Q: The target is glutamate racemase from the Patescibacteria group: MVKEILKNISNRQIIYFGDTARLPYGTKGVDFVKKYSEKITQWLLDRGVKIIIIACHTSSALSGDYLKKQFQNVPIFDMITPTAEKISAFGFGRIGIIGTPGTIKSKAWENHLLKLNPRLEIYSLACPLLVPLVEQGWVDKKATKEIVKEYLSCFKDKKIEGLVLACTHYPMLEKVIKKVVGKKVKIINPAEILAKEVGKFLKENLEADYLPSSAKVTDGFQGNGYQIFFSDEPYNFKKISRMCFNKKIKPTILDPF

The starting binder is a nanobody: EVQLAESGGGLVEPGGSLRLSCAASGRIFKIKFMGWGRQAPGKQRELVATIASDKIILYVDSVKGRFTISRDNAKNTVYLQMNSLKPEDTAVYYCNAFYQIDMVIAEESWGQGTQVTVSS

Folding the sequences together gives this model.
């Protein structure tokens, strides 16, 4: 997610907060996710951020609309809304969605998509094993291809036109996924769509305001413009850092809640 | 509706062995793959091993060469032979299965877990 945003925006200050003390969100109740997503959003606003990006599919699914209602004075971008609008604009009639159990069970994708196109045929599948496979770096193994094939075989008979990768880890399996579902299926990466939408928003607002001020947090960090916070020690930070930021980053451990 | 029943956990000394088993029951048309995850206290659940067939097996690096996963398709049962156990292997071990209920619908289930404790 962050990796795709960095491709589309440059020379911008970024504050990232990972709520590692309360992970996993994918197994938590809606009220829990709303509560802590709201706390994180307020924490970021207190540090002077100009926009909020919800870089988590589960948080987007369970709290995205709630946060937009609670914080009407700041632009909030989620993983679902820009992609649902793009799918509607393409005129797809039949799509697949793969994601975590929490994302799929929430029905958030179905709700957003059917609001825009009530006739859309949607086939959803939770694929929880794909996250561990990506996290272990097993994207190129033969066994991984077979597991992806076993998950996605159900889409073959549905003649889907697009497949939404509703998990931040799944784009790393895109080559294998495309081989399994076929070349004619459009692979839809919500992170890429969200990043382009944010990039467009920032460009348009920069031009409109001439030189809008960036949000800044003065904590002594001056390097690449990133400030990274975790509420608890991340289990595999080296791996997360390379996957998400494509760089080695030194985080601050702070649980403000 | 599918139930996964783990067994075989317990207390063992370092270097010892345990054999976990997990039987899937309920309405199952076809099991696609089965596997094991584990969760140590204060840690996230991690993959341990997954089996789709005798030729399609994955292990996490920390257990490779020490653990062996196998499957009995007639009994819808997966096994995990754990040899050369280390204190770092202490965790609750969870079985999972990805299966079809019919020709169209597929689901994944996790068991309730079985405790494995490795202490001197």
């Amino acid at each position: 997610m962050v990796k795709e945003i960095l491709k589309n925006i440059s020379n911008r200050q970024i504050i990232y907060f990972g709520d590692t003390a309360r992970l996993p969100y994918g197994t938590k109740g809606v009220d829990f996710v709303k509560k802590y997503s709201e706390k994180i959003t307020q924490w970021l606003l207190d540090r002077g951020v100009k926009i909020i990006i919800i870089a988590c599919h589960t948080s987007s699914a369970l709290s995205g609309d709630y946060l937009k209602k609670q914080f009407q004075n700041v632009p909030i971008f989620d993983m679902i809304t820009p992609t649902a609008e793009k799918i509607s604009a393409f005129g797809f009639g039949r799509i697949g969605i793969i994601g975590t159990p929490g994302t799929i069970k929430s029905k958030a994708w179905e709700n957003h998509l059917l609001k825009l196109n009530p006739r859309l045929e949607i086939y959803s599948l939770a694929c929880p094993l794909l996250v561990p496979l990506v996290e272990q770096g097993w994207v190129d193994k033969k066994a991984t291809k077979e597991i992806v094939k076993e998950y996605l075989s159900c889409f073959k008979d549905k003649k889907i036109e697009g497949l939404v990768l509703a998990c931040t880890h799944y784009p790393m399996l895109e080559k294998v996924i495309k081989k399994v579902v076929g070349k004619k299926v459009k692979i839809i990466n919500p992170a890429e769509i969200l990043a382009k939408e944010v990039g467009k928003f920032l460009k348009e607002n920069l031009e409109a305001d001439y030189l809008p001020s960036s949000a800044k947090v003065t904590d002594g960090f001056q390097g690449n413009g990133y400030q990274i916070f975790f509420s608890d020690e991340p289990y595999n930070f080296k791996k997360i850092s390379r996957m998400c930021f494509n760089k080695k980053i030194k985080p601050t451990i702070l649980d403000p809640f | 509706e599918v139930q996964l029943a783990e067994s075989g956990g317990g207390l063992v000394e370092p270097g010892g062995s345990l054999r976990l088993s997990c039987a899937a029951s309920g309405r199952i048309f076809k099991i696609k793959f089965m596997g094991w995850g584990r969760q140590a206290p204060g840690k996230q659940r991690e993959l341990v091993a997954t089996i789709a067939s005798d030729k399609i097996i994955l292990y996490v690096d920390s257990v490779k060469g020490r653990f062996t996963i196998s499957r009995d398709n007639a009994k819808n049962t997966v096994y995990l032979q754990m040899n050369s156990l280390k204190p770092e292997d202490t965790a609750v071990y969870y079985c999972n299965a990805f299966y079809q209920i019919d020709m169209v619908i597929a689901e994944e289930s996790w068991g309730q877990g079985t405790q494995v404790t490795v202490s001197s």

Where does it sit?

A: Mostly against target helices, where Leu129, Ile147 and Tyr151 offer hydrophobic surface beside the acidic Glu146 and Glu150. Trp138 lies in a nearby target loop. Numbering is sequential along each chain, with no antibody scheme. All structures and effects on binding here are computed predictions, not measurements.

Q: The starting design is the baseline. What do I56T and M103I do?

A: The binder's Ile56, in CDR2, rests against target Ala143 and Glu146, while Met103 in CDR3 has no steady partner. The variant scores below the baseline and has no reliable pose. Threonine's polar hydroxyl may suit that contact less well, but the edits cannot be separated.

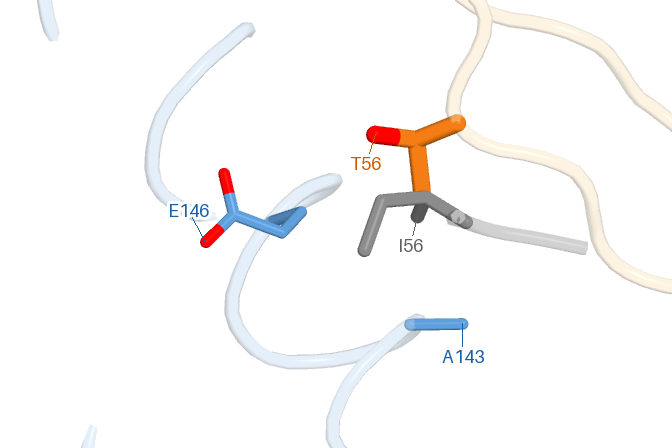
I56T beside target Ala143 and Glu146, with the old side chain gray, the new one orange and target residues blue. Dashes in these pictures mark polar contacts in a single prediction; the text follows the consensus of the predictions, so the two can differ.

Q: What about L58I, F98M and E108V?

A: Leu58 in CDR2 lies against the target's Trp138, Ala143 and Ile147. In CDR3, Phe98 meets target Leu125 and Tyr151, and Glu108 touches target Pro128 and hydrogen-bonds to Tyr151. This variant ranks lower, with its placement uncertain. Losing both a ring and a hydrogen bond around Tyr151 could be the cause.

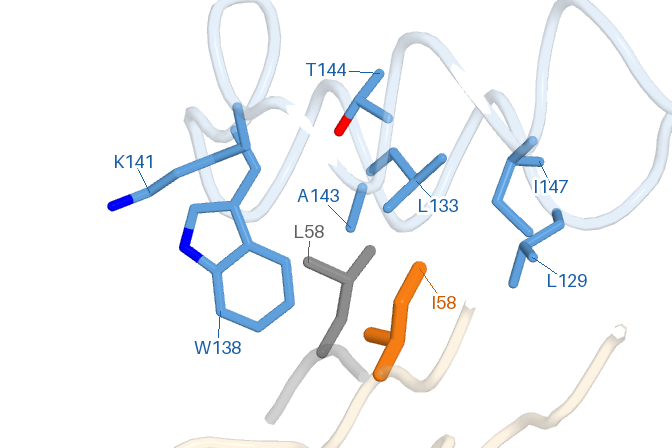
L58I among target Trp138, Ala143 and Ile147.

Q: And K32I, Y59N, A106L and E108K?

A: Lys32 in CDR1 forms a salt bridge with target Glu150 and a hydrogen bond with Ser153. Tyr59 and Ala106 only graze target Trp138 and Leu125 respectively, and Glu108 bonds to Tyr151. The set is predicted to be deleterious, and no dependable pose emerges. Isoleucine cannot make lysine's polar contacts, which may contribute.

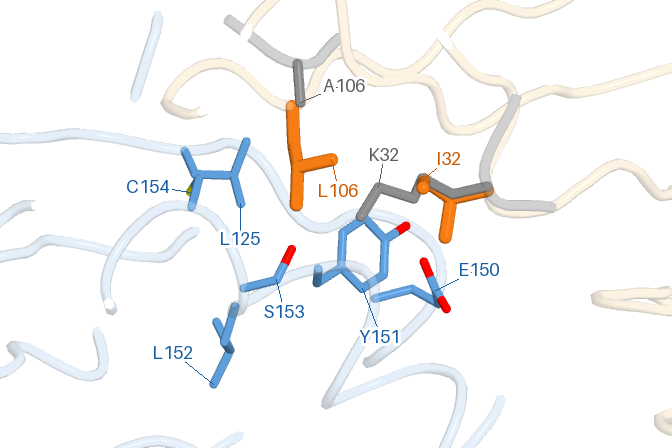
K32I and A106L near target Leu125, Glu150 and Ser153, with the variant laid onto the earlier pose.

Q: How do T50L, I56K, Y59F and F98I fare?

A: Thr50 in CDR2 touches target Leu129, Ile56 meets Ala143 and Glu146, Tyr59 brushes Trp138, and Phe98 covers Leu125 and Tyr151. The variant scores about level, so the baseline stays. In a shifted pose, Leu50 adds target Ile147, Lys56 forms a salt bridge with Glu146, Phe59 settles on Trp138, and Ile98 meets Pro128, Leu129 and Tyr151. The binder's Leu58 loses Trp138 and Ala143, so gains and losses may cancel.

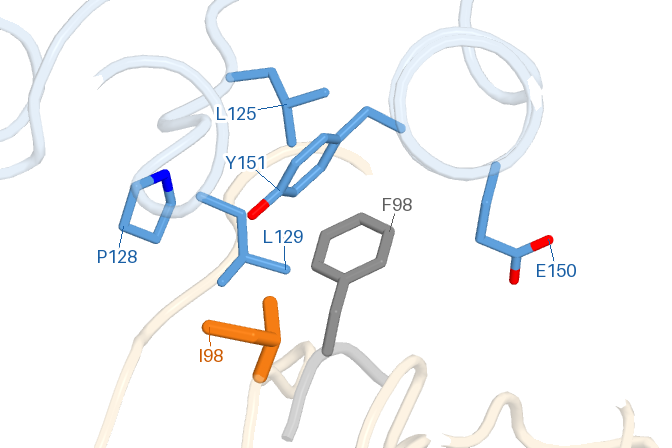
F98I with target Leu125, Pro128, Leu129 and Tyr151.

Q: What happens with I56T, I57T and V104A?

A: Ile56 sits on target Ala143 and Glu146, its neighbour Ile57 skims Ala143, and Val104 in CDR3 just reaches target Lys158. The variant ranks lower and cannot be placed reliably. Each edit trims hydrophobic surface, and both variants carrying Thr56 fall behind, though neither isolates it.

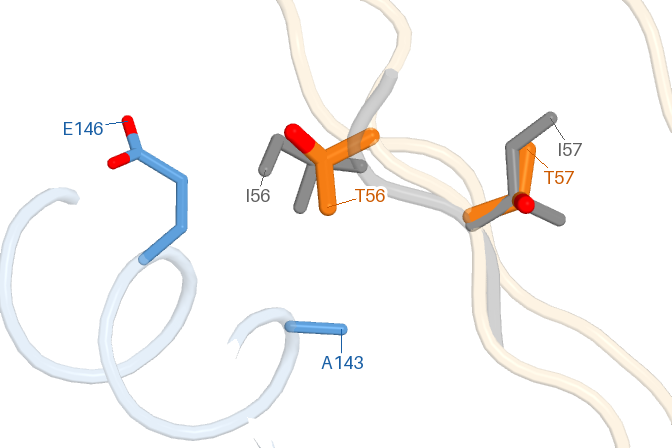
I56T and I57T beside target Ala143 and Glu146.

Q: Suppose the edits are I56R, F98Y and V104E?

A: Ile56 borders target Ala143 and Glu146, Phe98 lies on Leu125 and Tyr151, and Val104 is at the fringe of Lys158. The prediction is deleterious, with no trustworthy pose. Arg56 and Glu104 could pair with opposite target charges, but apparently that is not enough. Tyrosine's hydroxyl might also be awkward in a hydrophobic spot.

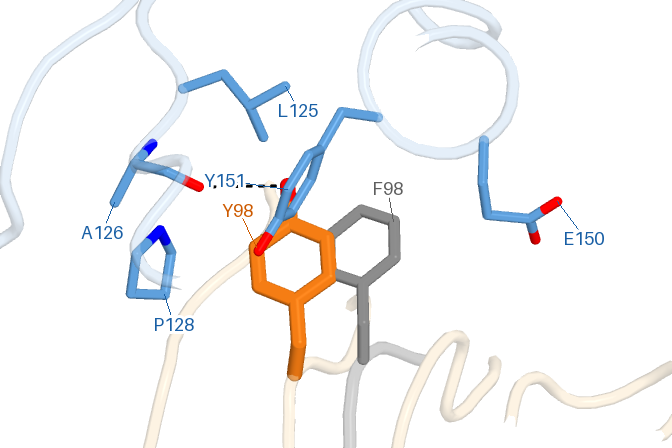
F98Y near target Leu125, Glu150 and Tyr151.

Q: What of K32R, I56V, M103V and E108F?

A: Lys32 pairs with target Glu150 and Ser153, Ile56 touches Ala143 and Glu146, Met103 has no steady contact, and Glu108 meets Pro128 and Tyr151. This variant scores above the baseline and replaces it. Arg32 keeps lysine's contacts, Val56 keeps Glu146, and Val103 still lacks a partner. Phe108 gives up the hydrogen bond but spreads over target Pro128, Leu129 and Tyr151. A ring covering that hydrophobic patch is a plausible reason, though the credit is shared.

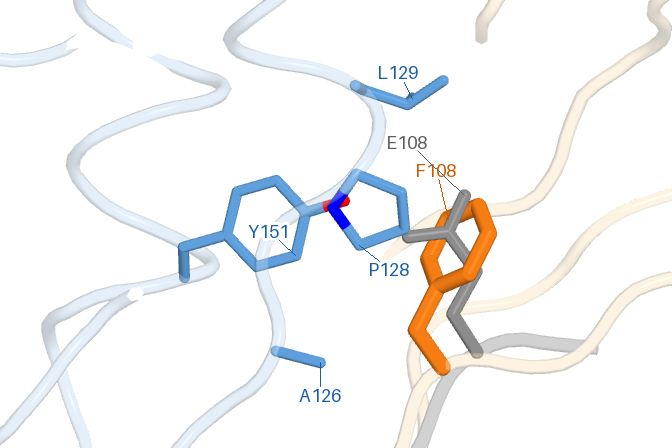
E108F against target Pro128, Leu129 and Tyr151.

Q: From that baseline, what do A52N and V56R do?

A: Ala52 in CDR2 lightly touches target Glu150, and Val56 leans on Glu146. The variant ranks lower, and its pose is uncertain. Arg56 again accompanies a decline although Lys56 is tolerated, so charge alone seems a poor explanation. The polar Asn52 could equally be responsible.

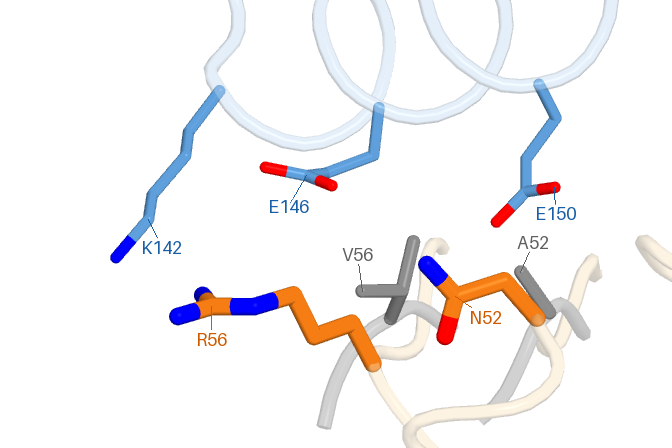
V56R and A52N near target Lys142, Glu146 and Glu150.

Q: And R32Y with F108L?

A: Arg32 bonds to target Glu150 and Ser153, while Phe108 covers Pro128, Leu129 and Tyr151. The pair is predicted to be strongly deleterious, leaving no convincing pose. Tyrosine cannot form the salt bridge and leucine offers less surface than the ring, so two anchors may weaken at once.

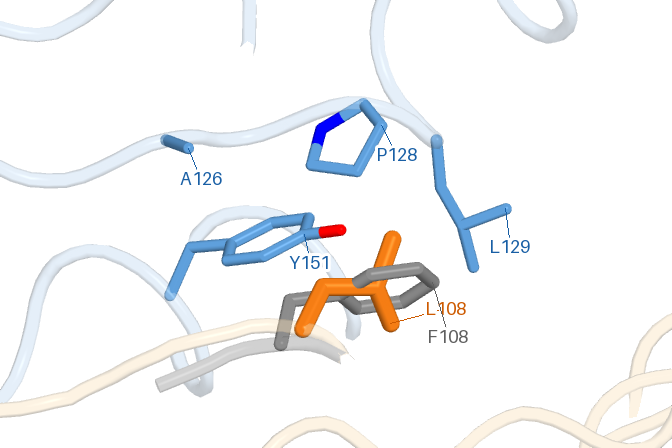
F108L by target Pro128, Leu129 and Tyr151, with the variant laid onto the earlier pose.

Q: How about I57P and V104I?

A: Both old residues are peripheral, Ile57 grazing target Ala143 and Val104 grazing Lys158. The variant scores below the baseline, without a settled pose. Such light contacts do not explain that, although proline could distort the CDR2 backbone.

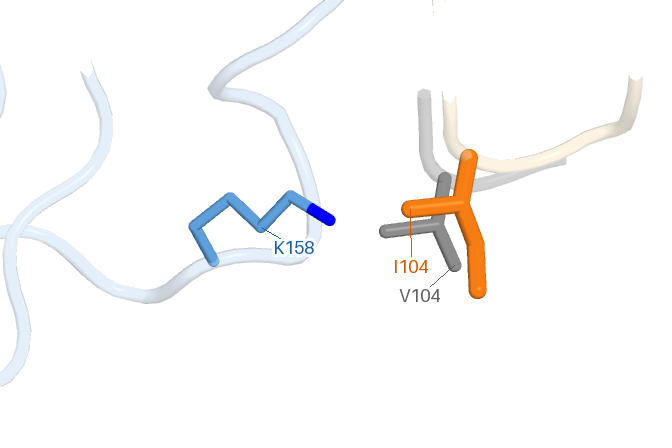
V104I beside target Lys158.

Q: What comes of L58V, Y59E and A106V?

A: Leu58 rests on target Trp138 and Ala143, Tyr59 skims Trp138, and Ala106 skims Leu125. The set is predicted to be neutral and is not carried forward. Val58 meets target Trp138 and Ile147, Glu59 stays marginal, and Val106 reaches Cys154. The binder's framework Leu47 gains target Pro132 and Leu133, but its Arg32 loses the salt bridge to Glu150. New packing may offset that loss.

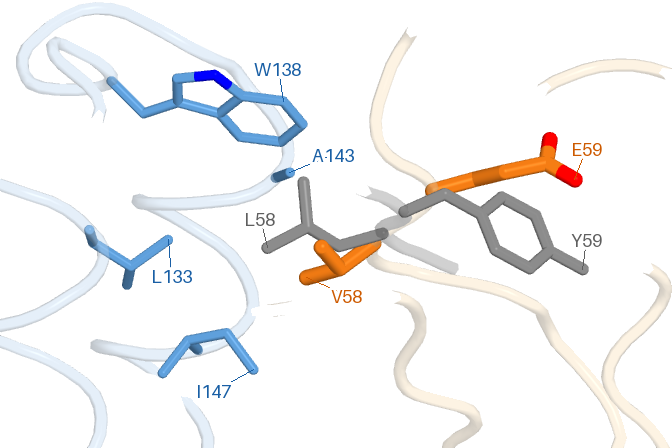
L58V and Y59E near target Trp138, Ala143 and Ile147.

Q: What about V56H, Y59T, F98M and F108L?

A: Val56 touches target Glu146 and Tyr59 brushes Trp138. Phe98 meets target Leu125, Glu150 and Tyr151, and Phe108 meets Pro128, Leu129 and Tyr151. The variant ranks far lower, with no reliable placement. Both rings around Tyr151 go together, a likely cost. Both variants containing Leu108 fall steeply, though always with other edits.

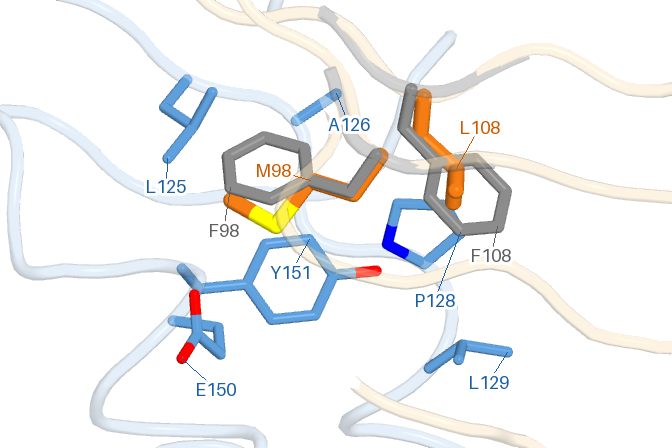
F98M and F108L around target Leu125, Pro128 and Tyr151, with the variant laid onto the earlier pose.

Q: And K30D, A52L and Y99S?

A: Lys30 in CDR1 and Tyr99 in CDR3 have no steady contact, and Ala52 only brushes target Glu150. These edits are predicted to be beneficial and enter the baseline. Leu52 now lies against target Glu146 and Ile147, while Asp30 and Ser99 remain without partners. Leucine probably fills space that alanine leaves open, though indirect effects of the other edits are possible.

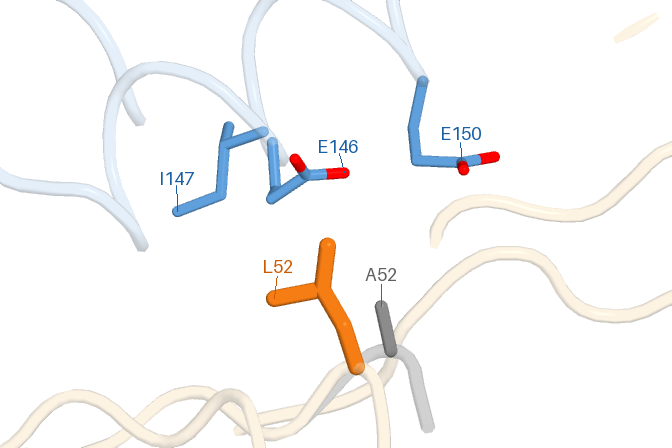
A52L against target Glu146, Ile147 and Glu150.

Q: From there, what do D54N and Q100A do?

A: Neither Asp54 in CDR2 nor Gln100 in CDR3 touches the target steadily. The variant ranks higher and becomes the baseline. Asn54 grazes target Glu146, and Ala100 grazes Cys154. Elsewhere the binder's Asp102 gains a salt bridge with target Lys158 and its Val103 reaches Tyr123, although Phe98 loses Glu150 and Phe108 loses Tyr151. Removing a negative charge near Glu146 may ease repulsion, and the small alanine may let CDR3 settle closer.

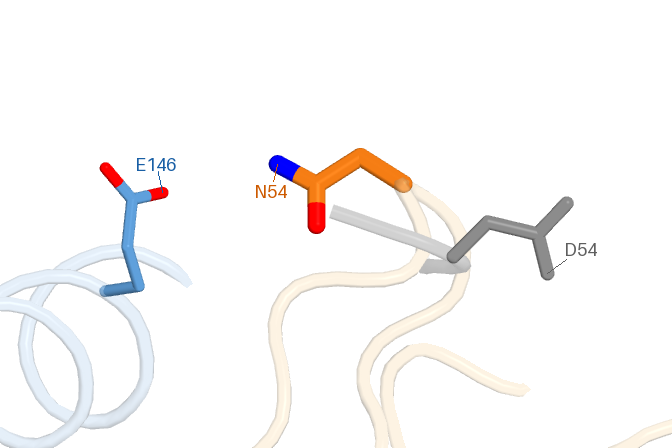
D54N near target Glu146, with the old binder laid onto the new pose.

Q: How do L52V, N54Y and V103F fare?

A: Leu52 sits on target Glu146 and Ile147, and Asn54 skims Glu146. Val103 nestles among target Tyr123, Cys154, Phe155 and Lys158, with a backbone hydrogen bond to Cys154. The variant scores far below the baseline. Val52 only grazes target Ile147 and Glu150, and Tyr54 has no steady partner. Phe103 adds target Ser124 and Leu125 but loses the backbone bond, and the binder's Val104 leaves Tyr123. Valine seems too short at 52, and the ring may push CDR3 out of position.

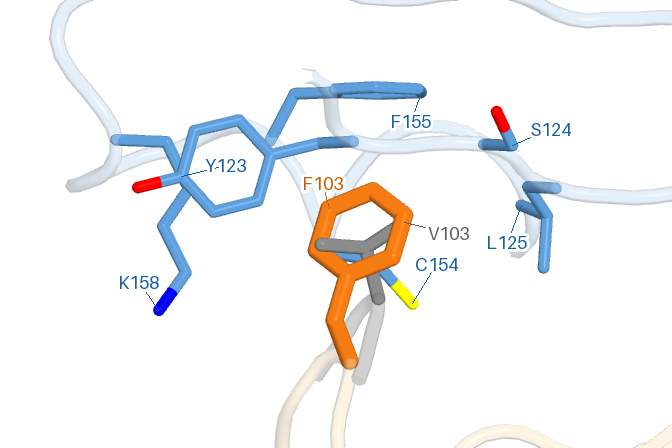
V103F among target Tyr123, Leu125, Cys154, Phe155 and Lys158.

Q: What happens with T50I, L52I and A100E?

A: Thr50 lightly touches target Leu129 and Ile147, Leu52 lies on Glu146 and Ile147, and Ala100 brushes Cys154. The prediction is strongly deleterious, and the pose moves. Ile50 meets target Leu129, Ile52 keeps leucine's partners and adds Glu150, and Glu100 has no steady contact. Packing is lost between binder Arg32 and Glu150, binder Val56 and Ala143, and binder Phe98 and Cys154. Isoleucine's branching near the backbone, or a larger charged residue at 100, may disturb the fit.

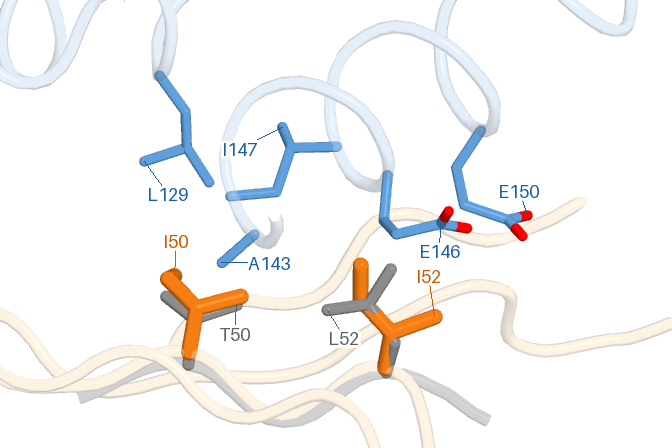
L52I and T50I near target Leu129, Glu146, Ile147 and Glu150.

Q: And F33P with N96K?

A: Phe33 in CDR1 spans target Leu129, Ile147, Glu150 and Tyr151, while Asn96 at the base of CDR3 just touches Leu129. The variant ranks far lower and has no dependable pose. Proline removes a central ring and constrains the backbone, while lysine brings charge toward hydrophobic surface. Either could matter.

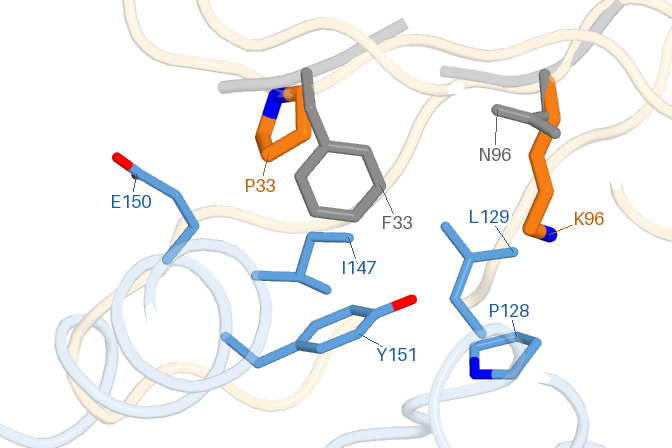
F33P and N96K near target Leu129, Ile147 and Tyr151, with the variant laid onto the earlier pose.

Q: Which design is best overall?

A: The one carrying K30D, K32R, A52L, D54N, I56V, Y99S, Q100A, M103V and E108F. It ranks far higher than the start, with a confidently predicted interface. Its sequence is: EVQLAESGGGLVEPGGSLRLSCAASGRIFDIRFMGWGRQAPGKQRELVATILSNKVILYVDSVKGRFTISRDNAKNTVYLQMNSLKPEDTAVYYCNAFSAIDVVIAEFSWGQGTQVTVSS

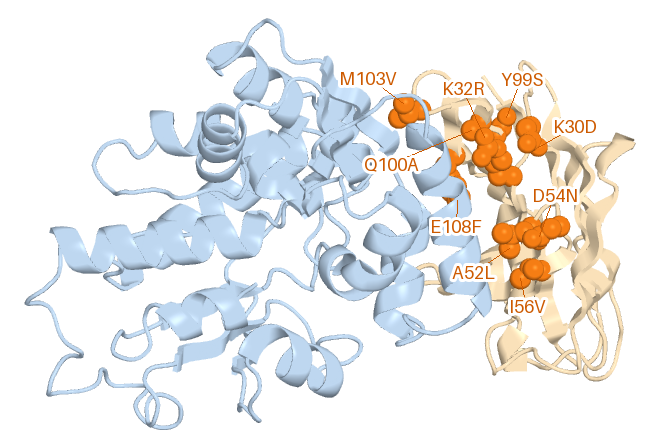
The final complex, with the target pale blue, the binder pale orange and side chains that differ from the start as orange spheres.

Q: So what does this target want from a binder?

A: The predictions favor a hydrophobic core with salt bridges at its edges. Phenylalanines at binder positions 33, 98 and 108 cover the target's Leu125, Pro128, Leu129, Ile147 and Tyr151. In CDR2 they favor leucine at 52 against target Glu146 and Ile147, a compact valine at 56, and an aliphatic residue at 58, which joins framework Val60 on target Trp138.

At the edges, they favor a positive residue at 32 facing target Glu150 and Ser153, and aspartate at 102 facing target Lys158. Small, uncharged residues at 54 and 100 accompany a CDR3 that lies close, with Val103 bonding through its backbone to target Cys154, and both Val103 and Val104 touching target Tyr123.

They disfavor proline at 33 or 57, uncharged residues at 32, threonine, arginine or histidine at 56, valine or isoleucine in place of Leu52, a ring at 103, and leucine in place of Phe108. Every variant combines edits, so each of these preferences is an inference.